# Nanobody substitutions at the interface with an integrase SAM-like domain

The target was a bacterial integrase SAM-like N-terminal domain-containing protein.

Target sequence: MSNEIREQFVRDMQVAGLAAGTQEKYLSSVDLFFKATWLSPEGVTEQDVQTFLIGLRKRDVARETFRGYRFALECLFANTLGRDWALFTKKNCARRPSGVCRRR

Starting nanobody, numbered sequentially along the chain: QVQLVESGGGVVQPGRSLRLSCAASGSISGFDIMGWYRQAPGKQRELVASIVGDDTDLNYADSVKGRFTISRDNSKNTMYLQMNSLKPEDTAVYYCYAVRFEYEDDDDIGVEGYWGQGTQVTVSS

Predicted starting complex, target first:
């Protein structure tokens, strides 16, 4: 992930009102995703993210670990990068769980 | 430490078939995700096919669905990609790929990714 995208992601999380600890956790999760997949942010598709999340689900990771990755990737790809994927489509944003970046 | 080595690439005419192999230097039964990516000249690397968890969750890119089949043989530590009805747009370097999730201290999850060096597939007349 480029420094420019990382800085924008941090700014977007701050604007969304996420706690500092949550921001650190989401950055770590996104960094590990890119390290493992060796994909550029521009090249990541919905299917890449779905495959990764399904892998976590099948490994039976702790619920908070899974939610951390899922929400971190949503904040990055949907909010910061503006991707319009069905995976992250929300019709009722007022009911989003705590720690999810808001779509304007 | 696991190493992945692809083989089976080559130059073929449109409509022909190829079978790619990905041999691992260690056991593949411990990988949480295995699959194939490809990268054509001037394009981003893209997912072709994957196996998630056990062999019951298979995923394919729309562009290859119905033509390509991913499989693995744990006893041989090898993953395969059967590519039928090849088209010029399938021309790319094909990389095998694996991910392992490992618990770290304090409930953290480690993520390790493994990639082969790639094998060239060229589809032209």
């Amino acid at each position: 992930m480029s420094n420019e995208i990382r800085e924008q992601f941090v700014r977007d999380m701050q604007v969304a009102g996420l706690a500092a600890g949550t921001q650190e956790k989401y950055l770590s999760s996104v960094d590990l995703f890119f390290k493992a997949t060796w994909l550029s942010p521009e090249g990541v598709t919905e299917q890449d993210v779905q495959t990764f999340l399904i892998g976590l689900r099948k490994r039976d990771v702790a619920r908070e670990t899974f939610r951390g990755y899922r929400f971190a990737l949503e904040c990055l790809f949907a909010n910061t990068l503006g991707r319009d994927w069905a995976l992250f489509t929300k019709k009722n944003c007022a009911r989003r769980p705590s720690g999810v970046c808001r779509r304007r | 430490q696991v190493q992945l080595v692809e083989s089976g690439g080559g130059v073929v005419q449109p409509g022909r078939s190829l079978r790619l192999s990905c041999a691992a230097s260690g056991s593949i039964s411990g990988f949480d995700i295995m699959g194939w990516y490809r990268q054509a000249p001037g394009k981003q690397r893209e997912l072709v096919a994957s196996i998630v968890g056990d062999d019951t969750d298979l995923n394919y890119a729309d562009s290859v669905k119905g033509r390509f089949t991913i499989s693995r043989d744990n006893s041989k530590n090898t993953m395969y990609l059967q590519m039928n009805s090849l088209k010029p747009e399938d021309t790319a370097v094909y990389y095998c790929y694996a991910v392992r999730f490992e618990y770290e201290d304090d409930d953290d999850i480690g993520v390790e990714g493994y990639w082969g060096q790639g094998t060239q597939v060229t589809v032209s007349s």

All structures and effects on binding reported here were computed, not measured.

## CDR2 and CDR3 around target K58 and R59

The first design carried G53S in the binder's CDR2, where the glycine had grazed target K58. The substitution left predicted binding about where it was, and the starting sequence remained the template, the best design so far. Serine made only the same marginal contact, while binder Q44 lost its contacts with target S40 and G43.

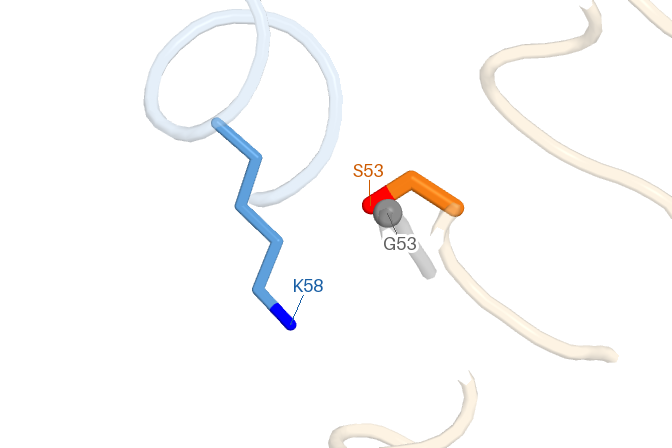
G53S beside target K58, with the old side chain in gray, the new one in orange and target residues in blue. Dashes in these pictures mark polar contacts in a single prediction; the description keeps to bonds found in a majority of the models.

Y103L replaced a CDR3 tyrosine that had brushed target R59, D60 and V61. It was predicted to favor complex formation, and this design became the template. Leucine rested against R59 and V61, probably because its smaller, nonpolar side chain fitted more closely between the valine and the aliphatic stem of the arginine.

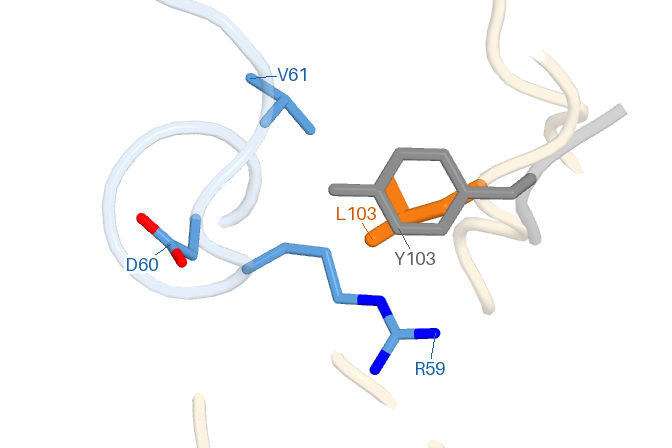
Y103L with target R59, D60 and V61.

In L58K+I109V, binder L58 had made no persistent target contact, whereas I109 had lain against target V61 and Y69. Predicted binding was judged better than the template's, and both substitutions were carried forward. V109 kept those contacts and added target L56 and T65, while the new lysine made no lasting contact. Valine may have settled more easily into this largely hydrophobic patch, but neither substitution was tested alone.

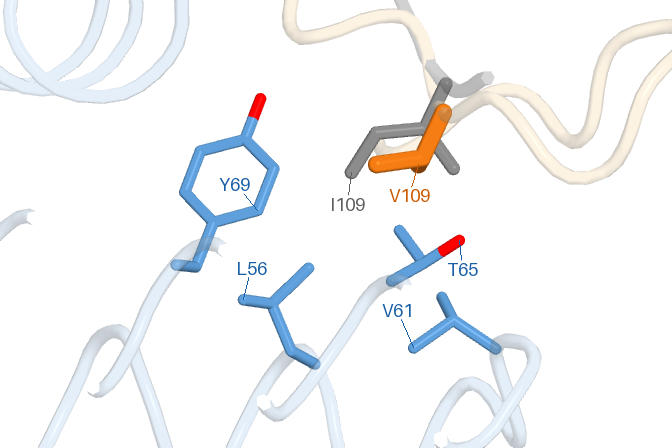
I109V with target L56, V61, T65 and Y69.

## Binder positions 109 and 111 and the CDR2 loop

T56S+V111A altered a CDR2 threonine with no stable target contact and a CDR3 valine that had sat against target L32 and F52. With both in place, the modelled binder underperformed the template and was set aside. S56 remained unengaged, and A111 kept L32 but lost F52. Binder V109 exchanged target V61 and T65 for L32, and binder R45 lost its hydrogen bond to the backbone of target W38. Alanine plausibly underfilled a hydrophobic site, although T56S may have contributed.

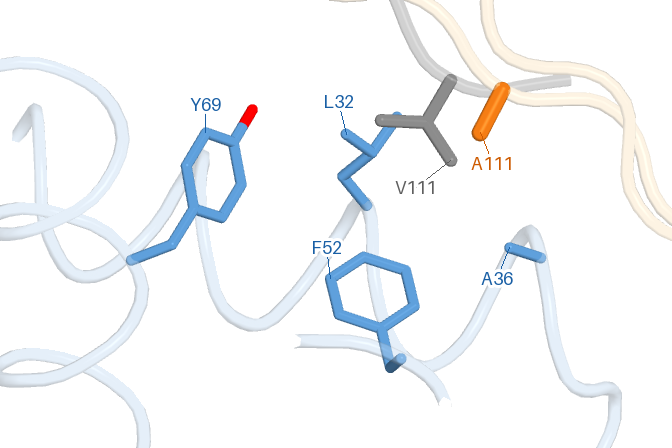
V111A with target L32, A36, F52 and Y69.

T56I+V109I changed the same threonine along with the valine that had contacted target L56, V61, T65 and Y69. According to the prediction, the pair made the binder worse at holding the target, so it was not kept. Binder I56 found no steady partner, and I109 lost target L56. Contacts also shifted elsewhere, with binder V111 leaving target F52 and binder Y37 losing its hydrogen bond to target D48. These scattered changes did not reveal which substitution was responsible.

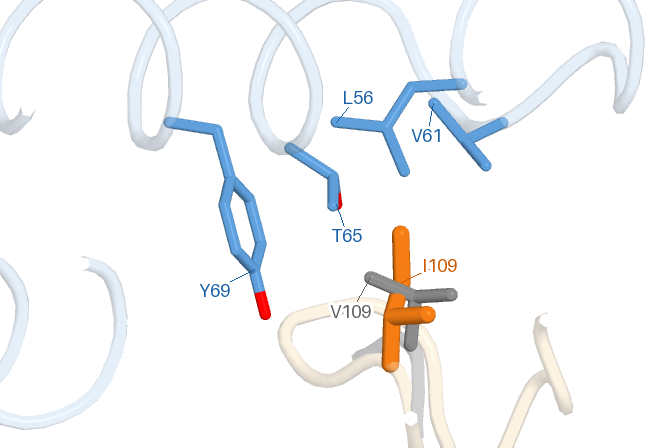
V109I, from T56I+V109I, with target L56, V61, T65 and Y69.

D57F+V109I paired the same change at binder 109 with replacement of a CDR2 aspartate that had formed a salt bridge with target K58. Computed binding stayed about level, and the template was unchanged. F57 gave up the salt bridge and leaned on target I54, while I109 kept the valine's contacts and added target L32. Binder F101 lost its packing against target R59, and binder V111 again left F52. Gains and losses may have cancelled.

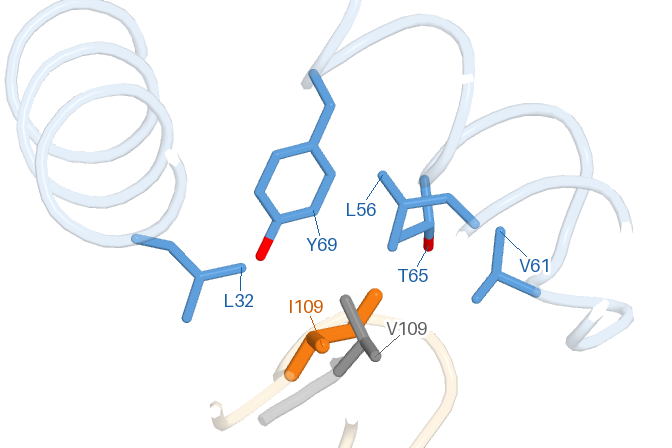
V109I, from D57F+V109I, with target L32, L56, V61, T65 and Y69.

## Binder position 57 and the target helix around T51

G53S+D57F combined the two CDR2 substitutions in a template where G53 had no regular contact and D57 was paired with target K58. The combination was predicted to favor complex formation and became the template. F57 now lay across target Q50, T51 and I54, and S53 only skimmed K58. Binder N59 gained contact with target Q47 and a hydrogen bond to D48, while the hydrogen bond from binder Y37 moved from target D48 to the backbone of T37. A flat ring covering the helix face was the likelier source of the gain, since G53S alone had changed little. However, D57F had brought no net gain alongside V109I, so context probably mattered.

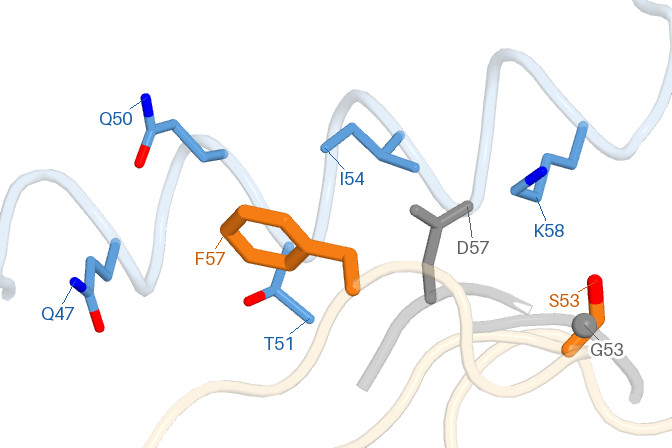
D57F and G53S with target Q47, Q50, T51, I54 and K58.

F57R+D107E replaced that ring, which had covered target Q50, T51 and I54, and a CDR3 aspartate at the margin of target A62 and T65. Predicted binding was judged far worse than the template's, and the design was discarded. R57 retained only I54, E107 grazed T65, and binder T56 lost a hydrogen bond to target K58. Arginine probably covered the helix poorly and brought positive charge near K58, although the share of D107E was unresolved.

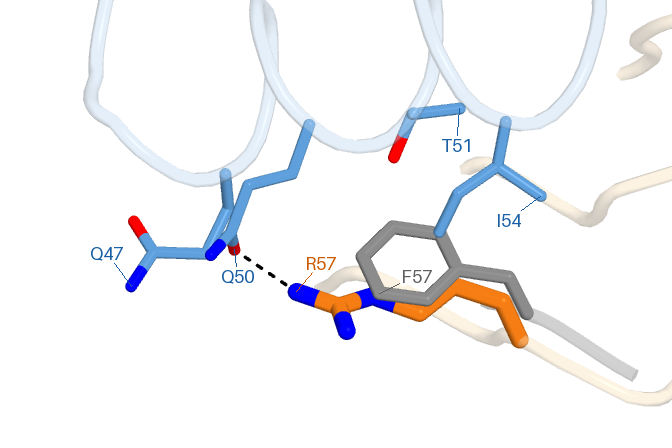
F57R with target Q47, Q50, T51 and I54.

F57W+L103P exchanged the same phenylalanine and the leucine that had rested on target R59 and V61. With these in place, the binder appeared in the model to match the template, which was retained. Both new residues preserved their predecessors' contacts, and W57 added a hydrogen bond to target T51. Binder D106 and V109 gained backbone hydrogen bonds to target T65 and Y69, respectively. An aromatic at 57 and a compact nonpolar residue at 103 seemed sufficient, and the extra hydrogen bonds brought no evident net benefit.

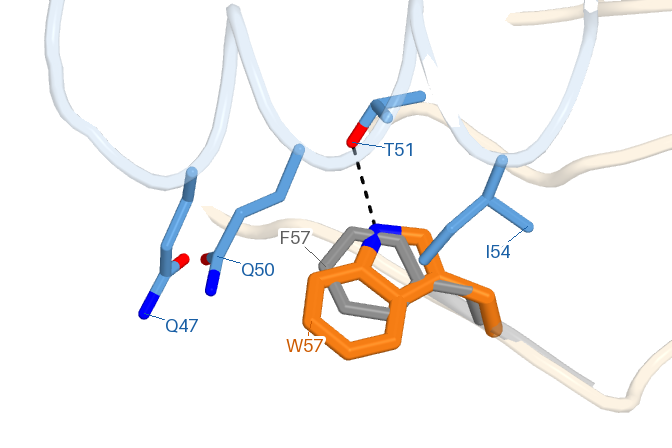
F57W with target Q47, Q50, T51 and I54.

F57L+V111L placed leucine both at the site facing target Q50, T51 and I54 and at the valine that now contacted target L32, K35 and A36. By the prediction, the binder became far worse at holding the target, and neither substitution was kept. L57 made only glancing contact with T51 and I54, suggesting that hydrophobicity without a broad ring was not enough. L111 had the same partners as valine, so any cost at that position was not apparent from its contacts.

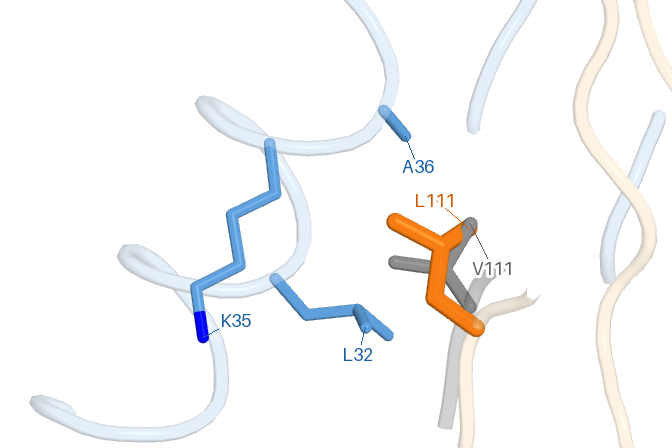
V111L with target L32, K35 and A36.

## CDR3 and the target segment from K35 to W38

Y97R+G110D changed two CDR3 residues that had lightly touched the target, the tyrosine at A36 and the glycine at L32. The pair shifted predicted binding favorably and was adopted as the template. R97 hydrogen-bonded to the backbone of target K35 and A36 and lay against W38. D110 formed a salt bridge with K35, and the backbone of binder V111 gained a hydrogen bond to that residue. Arginine suits the exposed carbonyls at the end of a helix, and aspartate complements lysine, so either or both could have produced the gain.

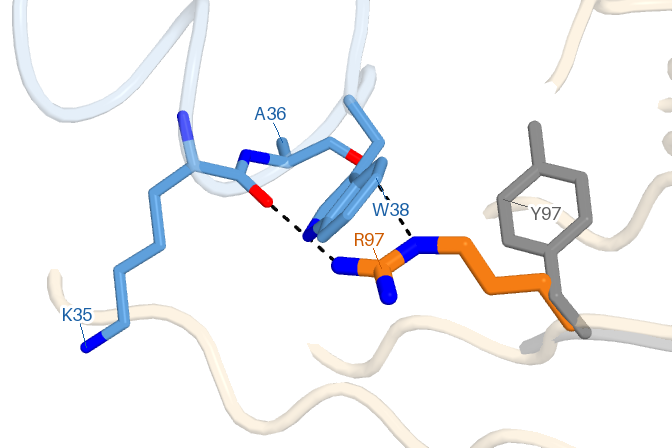
Y97R with target K35, A36 and W38.

## The binder loops facing target G55, K58 and R59

S53G restored glycine where the binder's serine had skimmed target K58. It was predicted to leave complex formation essentially unaffected, and the template kept S53. Glycine made no persistent contact. Binder T56 lost its hydrogen bond to K58, and binder V52 gained contact with target T51. Serine therefore seemed dispensable, which pointed to F57 as the main contributor in G53S+D57F.

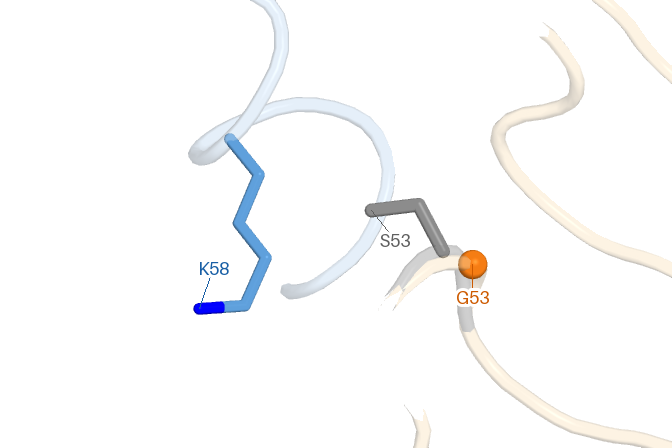
S53G with target K58.

D32H+R100V removed two charges near target R59: binder D32 in CDR1 had formed a salt bridge with it, and binder R100 had placed a like charge close by. Computed binding was judged roughly equivalent, and the template stood. H32 lay against target G55, K58 and R59, while V100 made no lasting contact. Binder I33 gained target G55, but binder V52 and T56 lost their contacts with K58. Relief of repulsion and the new packing may have offset the lost salt bridge.

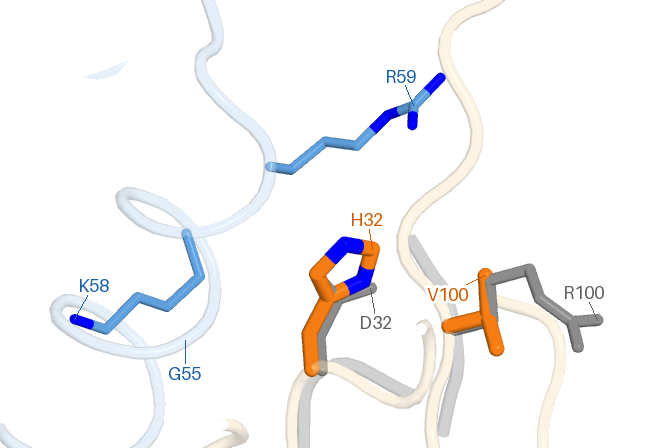
D32H and R100V with target G55, K58 and R59.

## CDR3 and neighboring sites across the target helices

In L103Y+V111W, the binder's leucine had contacted target R59, and its valine had lain against target L32, K35 and A36, with a backbone hydrogen bond to K35. The modelled variant fell far short of the template and was dropped. Y103 contacted R59 and V61 and hydrogen-bonded to R59. W111 kept L32 and A36 but lost K35, and the salt bridge from binder D110 to K35 disappeared. The bulky indole probably displaced this part of the loop, although the return to tyrosine also undid an earlier predicted gain.

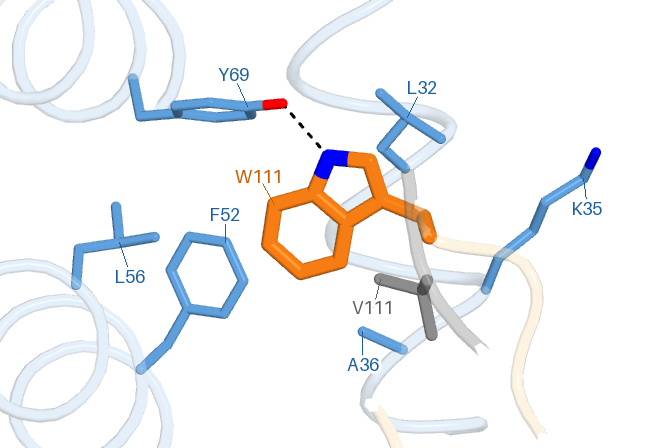
V111W with target L32, K35, A36, F52, L56 and Y69.

S50T+V109I enlarged a CDR2 serine at the edge of target T51 and the valine then contacting target L32, L56 and Y69. According to the prediction, the binder was no better or worse at holding the target, and the template was kept. T50 remained marginal, while I109 added target V61 and T65. The patch seemed to accept either branched residue, so the earlier gain from L58K+I109V could not safely be assigned to valine.

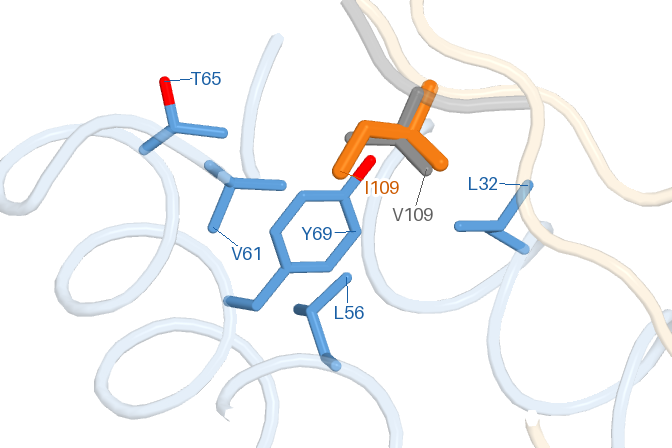
V109I, from S50T+V109I, with target L32, L56, V61, T65 and Y69.

I33S+V111L replaced a CDR1 isoleucine that had rested on target T51 and the valine seated against target L32, K35 and A36. The pair shifted predicted binding very unfavorably and was rejected. No reliable placement of the binder emerged, so new contacts could not be assigned. Loss of nonpolar contact at 33 and a poor fit at 111 were both plausible causes.

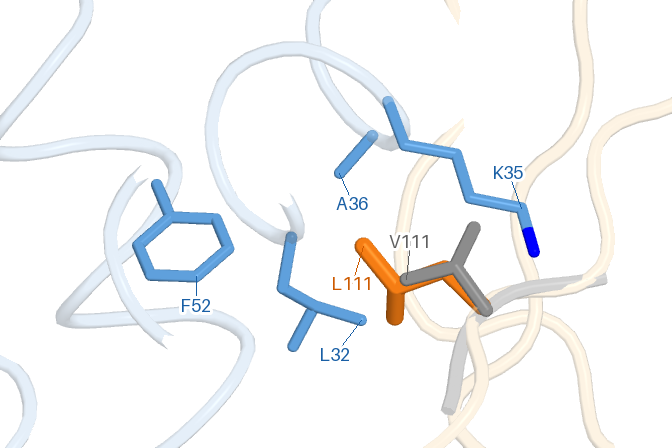
V111L, laid onto the earlier design's pose, with target L32, K35, A36 and F52.

## The overall interface

The best design was the template established by Y97R+G110D, carrying G53S+D57F+L58K+Y97R+Y103L+I109V+G110D relative to the start. Its predicted binding was far better than that of the starting nanobody, and its interface was modelled with confidence.

Final sequence: QVQLVESGGGVVQPGRSLRLSCAASGSISGFDIMGWYRQAPGKQRELVASIVSDDTFKNYADSVKGRFTISRDNSKNTMYLQMNSLKPEDTAVYYCRAVRFELEDDDDVDVEGYWGQGTQVTVSS

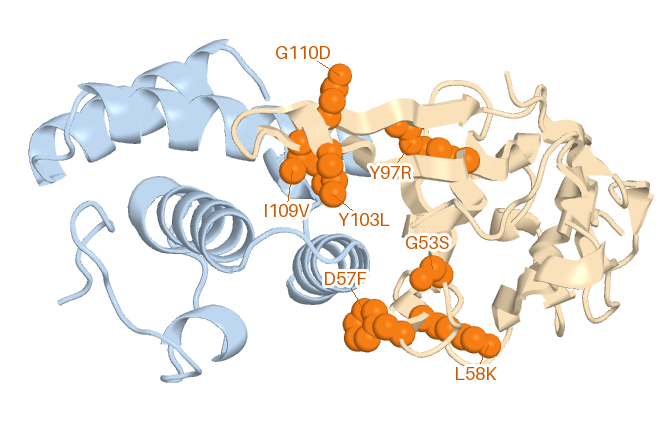
The whole final complex, with the target in pale blue, the binder in pale orange and side chains that differ from the start as orange spheres.

The predictions favored nonpolar coverage of the target's helices. Binder position 57 did best with an aromatic, phenylalanine or tryptophan, across target Q50, T51 and I54. Position 103 suited a compact nonpolar residue near target R59, with leucine preferred to tyrosine, and position 109 accepted valine or isoleucine against target L32, L56 and Y69. Valine was favored at 111, beside target L32, K35 and A36. Binder F101, never varied, contacted target F52, G55, L56 and R59.

Around these contacts, the predictions favored binder R97 against the backbone of target K35 and A36, together with an acidic residue at 110 for K35. Binder D32 and D54 formed salt bridges with target R59 and K58, respectively, although D32 could be exchanged together with R100. Binder position 53 accepted glycine or serine.

The changes to avoid, on these predictions, were arginine or leucine at binder 57, alanine, leucine or tryptophan at 111, and possibly serine at 33 or replacement of T56. Each had appeared only alongside another substitution, so its individual cost remained uncertain.